User: What chemical problem does a minibinder face at this site on the Roadblock/LC7 domain-containing protein from Nonomuraea?

Target: MDNLKQGALGIDLMISELVDADPGITHAAVISTDGRPLATTLHLAPGRAELLASYACELLKLAWGAATGFNAGSAHQVMIEMGGGVLITQTINDHLGLAVLADPECDLGNVAWHITHVANEVRQTVTPDVQKALHATRFR

Starting binder: DIEAILEKGDPPEVEIVKEIAEMLAKGKIKNAEEALKAAKKLYRVYQKEKDPEVREALNEILEELYELYMKLRQ

Computed backbone of the complex, before any changes:
Amino acid sequence: MDNLKQGALGIDLMISELVDADPGITHAAVISTDGRPLATTLHLAPGRAELLASYACELLKLAWGAATGFNAGSAHQVMIEMGGGVLITQTINDHLGLAVLADPECDLGNVAWHITHVANEVRQTVTPDVQKALHATRFR
Amino acid sequence: DIEAILEKGDPPEVEIVKEIAEMLAKGKIKNAEEALKAAKKLYRVYQKEKDPEVREALNEILEELYELYMKLRQ
Repeated sequence: MDNLKQGALGIDLMISELVDADPGITHAAVISTDGRPLATTLHLAPGRAELLASYACELLKLAWGAATGFNAGSAHQVMIEMGGGVLITQTINDHLGLAVLADPECDLGNVAWHITHVANEVRQTVTPDVQKALHATRFR
Repeated sequence: DIEAILEKGDPPEVEIVKEIAEMLAKGKIKNAEEALKAAKKLYRVYQKEKDPEVREALNEILEELYELYMKLRQ
């Protein structure tokens, strides 16, 4: 397997570990800042993956704008607590985010801890070529 | 194919590789979850391996697993 496919496999394994490690996490995805899902955990339907990526992208862009507007450096994470669940979006780099869906009864501290670690692992794995390979894979 | 792994690999890692290779050859991996589990095991072996010839052989198996995983998750 070449470095491009190996990097993409590694990312799929890393986000799978989120769902495995924390029972409150139901799904995770690596998303692009152009609003596309690039990698998803199992059992996330394509339509839900597209929706997740679209909202996560907009949330990250808003957070980045807020950080810029208040001279607060970089934005790292956005969280929405909803009656039926939690959406957490973590910055990976200028082009990528990690989006996570969690149960409403999840332990937010544990969830945030796991998300931060996996986002760091993904950032260390993703190169421009790996990012291109993720785009080429596309979800159905 | 796996001859370098069989000659140069550590016994526990060789057994993992033989099991996965047999599962692939016999079509025993039936769903995306099984493919992902096999890929996790083999990826951990690959990450620890330093011999270039063994790494290349492991890469070939990992590519087959990854292609199978992507097919099964559709």

Reply: It has to cover exposed hydrophobic side chains while accommodating the charged and polar groups among them. The target presents Met1, Leu9, Leu13 and Leu42 alongside Lys5, Gln6, Asp12 and Glu17, and the binder meets them with helices 3 and 4. All structures and outcomes here are computed predictions, so experiments might show something different.

User: What happens with Arg73→Phe in binder helix 4?

Reply: The variant ranks lower, so the starting binder remains the template, the best design so far. Arg73 hydrogen-bonds to target Thr40, including its backbone, and rests against target Leu42. Phenylalanine cannot donate those bonds, a plausible cost, though the variant has no reliably modelled pose.

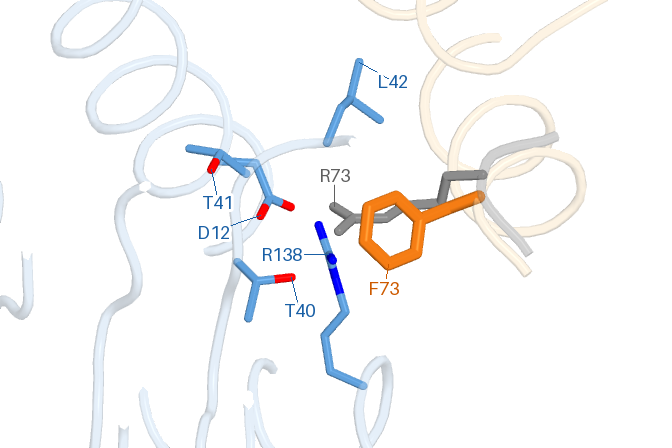
Binder Arg73→Phe, with the old side chain gray, the new one orange, and target residues including Asp12, Thr40 and Leu42 blue. These views use one predicted model apiece and draw its polar contacts as dashes; a bond that most other predictions lack is treated as absent in the text.

User: And Glu63→Gln with Arg73→Ala?

Reply: Predicted affinity falls sharply, and neither is kept. In helix 4, glutamine removes the charge that pairs Glu63 with target Lys5, while alanine removes the group that bonds to target Thr40. Either loss could matter, but the binder's placement is uncertain and the two cannot be separated.

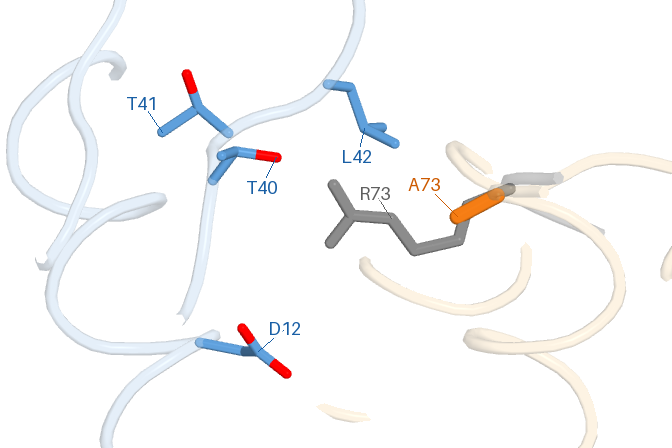
Binder Arg73→Ala beside target Asp12, Thr40, Thr41 and Leu42.

User: What does Glu67→Asn do?

Reply: It outperforms the template in silico and is carried forward. This helix 4 position trades a salt bridge to target Lys5 for a glancing contact, which alone does not explain the gain. The benefit may lie elsewhere: binder Asn59 and Tyr69 gain hydrogen bonds to target Gln6 and Asp12, respectively, and binder Glu33 settles against target His43.

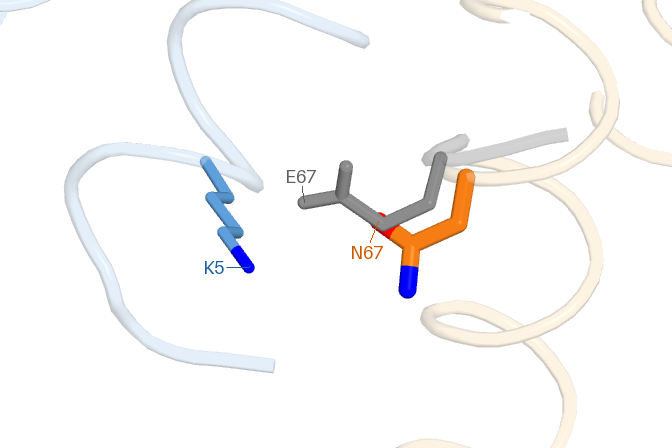
Binder Glu67→Asn near target Lys5.

User: How about Glu63→Leu with Asn67→Val?

Reply: This pair ranks far lower, and the template stands. Leu63 leans against target Lys5 but gives up glutamate's salt bridge to it and hydrogen bond to the backbone of target Met1. Val67 finds no lasting partner. Hydrophobic side chains probably suit this charged patch poorly, although neither mutation is isolated.

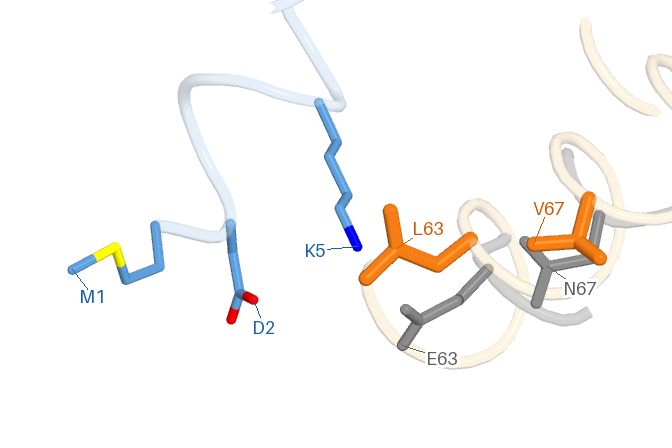
Binder Glu63→Leu and Asn67→Val with target Met1, Asp2 and Lys5.

User: What about Tyr43→Phe in binder helix 3?

Reply: Predicted affinity rises, making this the new template. Tyr43 in the preceding template lies against target Leu13, whereas Phe43 contacts both Leu13 and Gly10. Removing the hydroxyl may let the ring sit more comfortably on this nonpolar stretch, where glycine leaves room on the target helix.

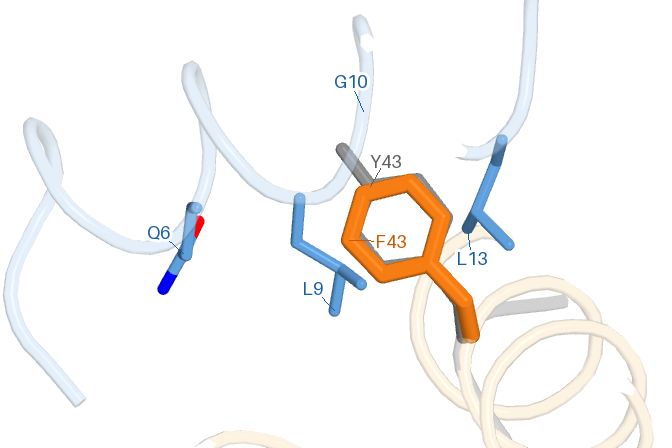
Binder Tyr43→Phe among target Gln6, Leu9, Gly10 and Leu13.

User: And Arg44→Ser with Glu63→Asp?

Reply: Together they are expected to enhance affinity, and both join the template. Ser44 in helix 3 gives up arginine's salt bridge to target Glu17. The shorter Asp63 still pairs with target Lys5 and touches target Met1, though the backbone hydrogen bond goes. Binder Phe43 now reaches target Leu9, and binder Asn67 hydrogen-bonds to Lys5. That suggests a closer fit, but neither mutation can be credited alone.

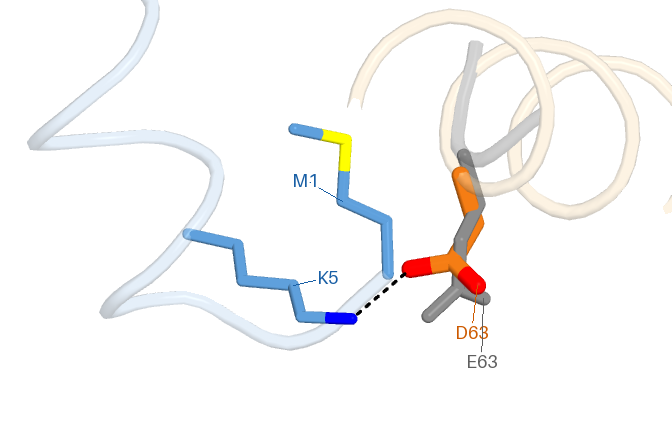
Binder Glu63→Asp beside target Met1 and Lys5.

User: What comes of Glu33→Val with Asn59→Asp?

Reply: The variant underperforms in silico and is set aside. Val33 in helix 3 retains contact with target Leu42 but loses glutamate's packing and hydrogen bond with target His43. Asp59 in helix 4 meets target Met1 much as asparagine does. The His43 loss is the more visible explanation, although the new charge at 59 could contribute.

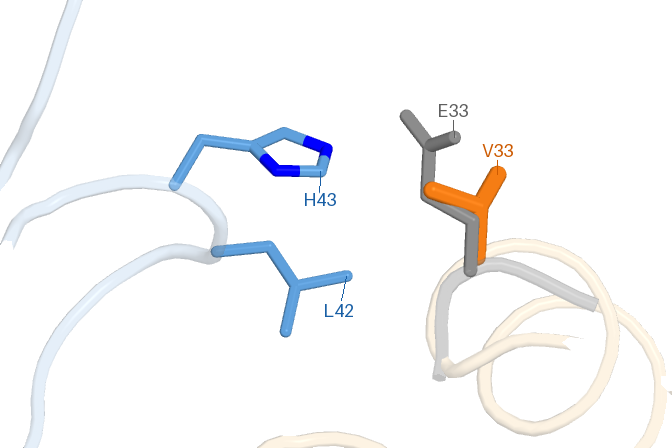
Binder Glu33→Val next to target Leu42 and His43.

User: How does Leu62→Gly fare?

Reply: It ranks far lower, so leucine stays. From helix 4, Leu62 nestles against target Met1 and Leu9, while glycine only grazes target Gln6 and Leu9. Binder Tyr46 also loses its hold on Gln6, and new contacts elsewhere do not compensate. Glycine probably leaves a hydrophobic gap and may loosen the helix.

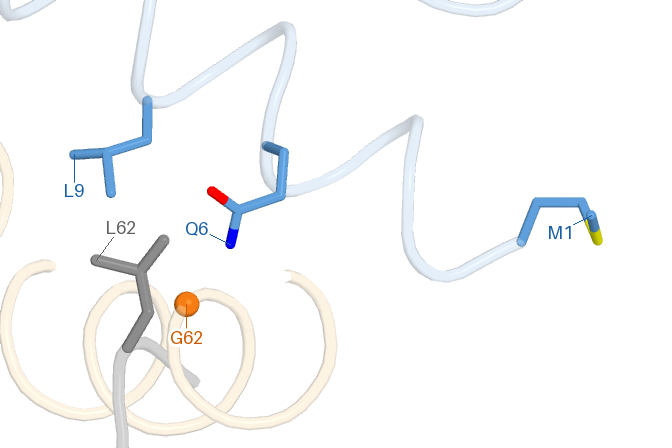
Binder Leu62→Gly with target Met1, Gln6 and Leu9.

User: And Leu62→Met?

Reply: Predicted affinity falls, less steeply than with glycine, and the template is unchanged. Methionine preserves contact with target Met1 but misses target Leu9. Hydrophobicity alone seems insufficient here, and leucine's branched shape may be what lets it touch both.

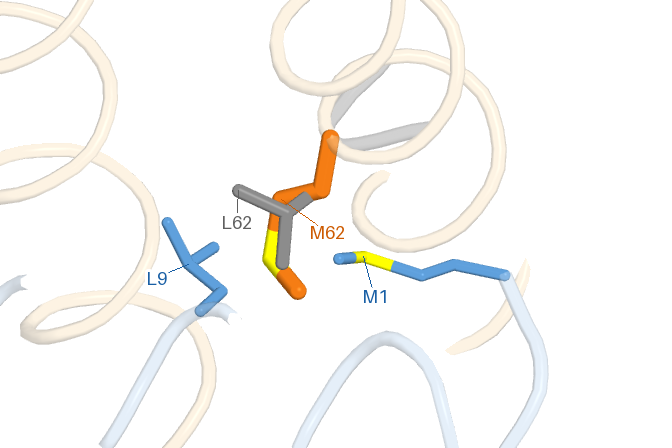
Binder Leu62→Met near target Met1 and Leu9.

User: What does Lys30→Asp do?

Reply: It ranks about level with the template and is not adopted. Neither side chain makes sustained contact with the target from this binder loop, which probably explains why reversing the charge matters so little.

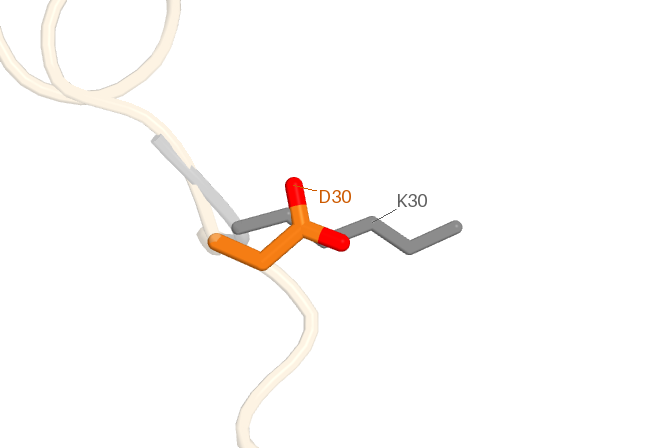
Binder Lys30→Asp, with no target residue close enough to draw.

User: How about Glu15→Ala with Tyr46→Phe?

Reply: Predicted affinity is essentially unchanged, and neither is retained. Position 15, in binder helix 2, has no regular target partner before or after. Phe46 in helix 3 still lies against target Gln6 but lacks tyrosine's hydrogen bond to it, suggesting that this bond is dispensable.

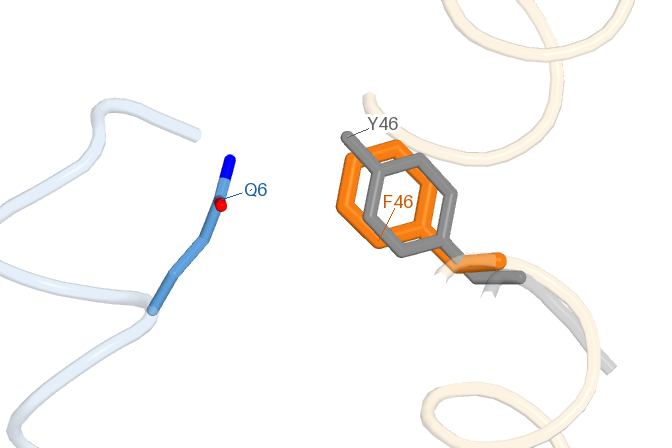
Binder Tyr46→Phe beside target Gln6.

User: What happens with Leu36→Glu?

Reply: This is expected to reduce affinity greatly and is dropped. Leu36 in helix 3 covers target Leu13, whereas glutamate lies against target Leu42 and near the like charge of target Asp20. The binder shifts, and its Ala39, Asn67 and Tyr69 lose interactions with target Leu9, Lys5 and Asp12, respectively. Lost hydrophobic cover and charge repulsion are both likely causes.

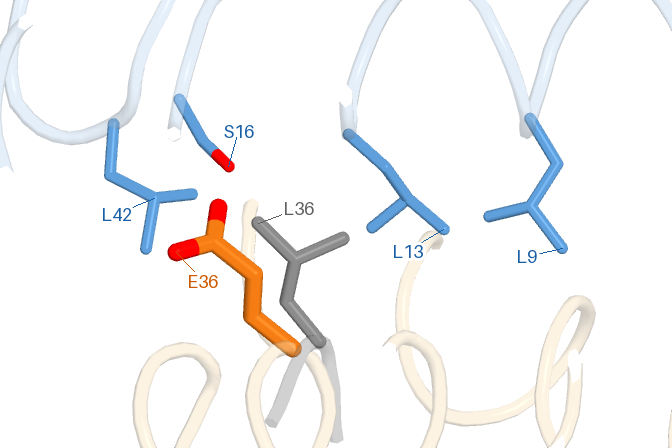
Binder Leu36→Glu among target Leu9, Leu13, Ser16 and Leu42.

User: And Ala39→Leu with Met70→Leu?

Reply: The variant performs about the same in silico, so the template holds. Leu39 in helix 3 touches target Leu9 as alanine does, while position 70 in helix 4 leaves target Arg138 and merely brushes target Asp12. Binder Leu36 and Lys40 come off target Leu13, the former meeting target Leu42 and the latter target Ser16 and Asp20. These exchanges may roughly cancel.

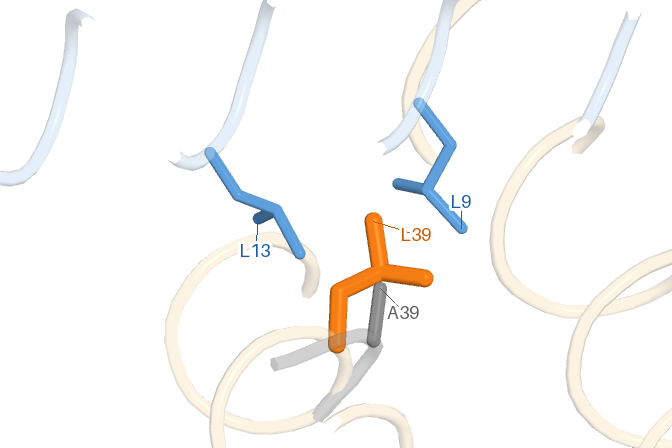
Binder Ala39→Leu with target Leu9 and Leu13.

User: What about Glu22→Asp with Met70→Leu?

Reply: The ranking hardly moves, and neither is carried forward. Both acids at 22, in binder helix 2, stay out of the interface. Leu70 here rests on target Arg140 instead of Arg138. Both variants containing this leucine hold level, so methionine appears replaceable.

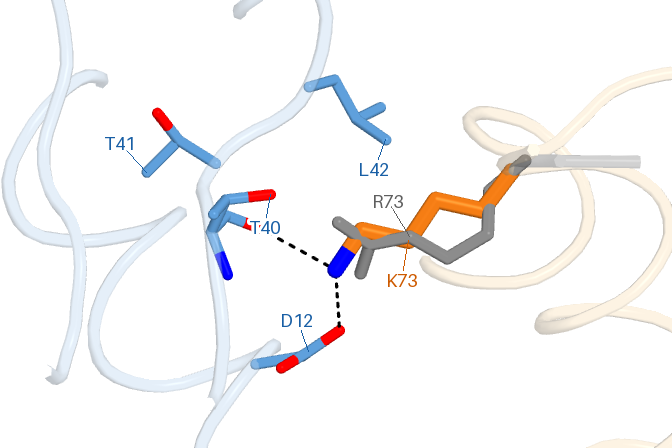
Binder Met70→Leu near target Arg138 and Arg140.

User: How does Leu62→Val with Arg73→Lys fare?

Reply: Predicted affinity falls steeply, and both are rejected. No dependable pose emerges, so the new contacts are unknown. Valine may be too short to span target Met1 and Leu9. Lysine keeps the charge but lacks the broad guanidinium group with which the template's Arg73 engages both target Asp12 and Thr40. Either mutation could be responsible.

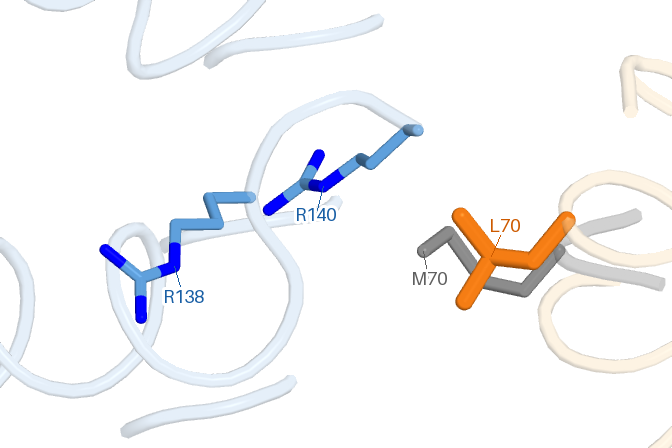
Binder Arg73→Lys beside target Asp12, Thr40, Thr41 and Leu42.

User: And Glu33→Gln with Tyr66→Lys?

Reply: The pair underperforms badly in silico and is not kept. In the template, Tyr66 of helix 4 lies across target Met1, Lys5 and Leu9 and hydrogen-bonds to target Arg138. Lysine removes that ring and brings positive charge toward basic neighbors, while Gln33 may alter the bond to target His43. The variant cannot be placed reliably, so both explanations are tentative.

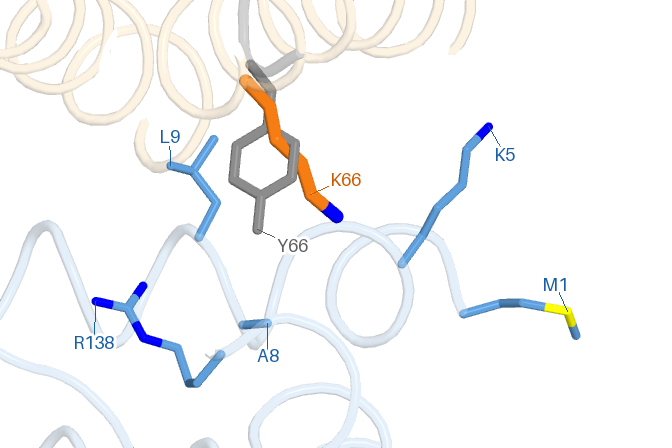
Binder Tyr66→Lys among target Met1, Lys5, Ala8, Leu9 and Arg138.

User: Which design is best overall?

Reply: The template carrying Tyr43→Phe, Arg44→Ser, Glu63→Asp and Glu67→Asn, which ranks far higher than the start and has a confidently predicted interface.

Final binder: DIEAILEKGDPPEVEIVKEIAEMLAKGKIKNAEEALKAAKKLFSVYQKEKDPEVREALNEILDELYNLYMKLRQ

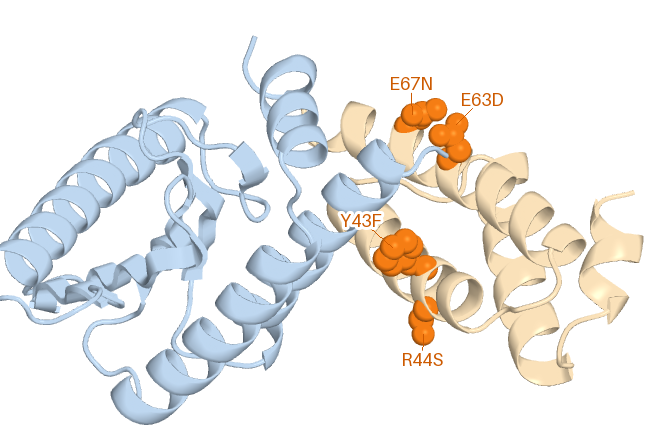
The final complex, with the target pale blue, the binder pale orange and side chains that differ from the start as orange spheres.

User: What does this target want from a binder?

Reply: The predictions favor well-fitted hydrophobic cover over target Met1, Leu9 and Leu13. Single mutations support leucine at binder positions 36 and 62 and phenylalanine at 43. Binder Tyr66 covers the same patch, though its support comes from a paired change.

Around that core, they favor selected polar side chains on the binder: Arg73 toward target Asp12 and Thr40, Asp63 and neutral Asn67 toward target Lys5, and probably Glu33 toward target His43. Salt bridges are not equally valuable, since the best design gives up those from binder positions 44 and 67. Binder positions 15, 22, 30, 39, 46 and 70 appear to tolerate the substitutions tried.

The predictions argue against an acid at binder position 36, a smaller or unbranched side chain at 62, and replacing arginine at 73. With less certainty, they also disfavor removing the negative charge at 63 or exchanging the ring at 66 for a positive charge.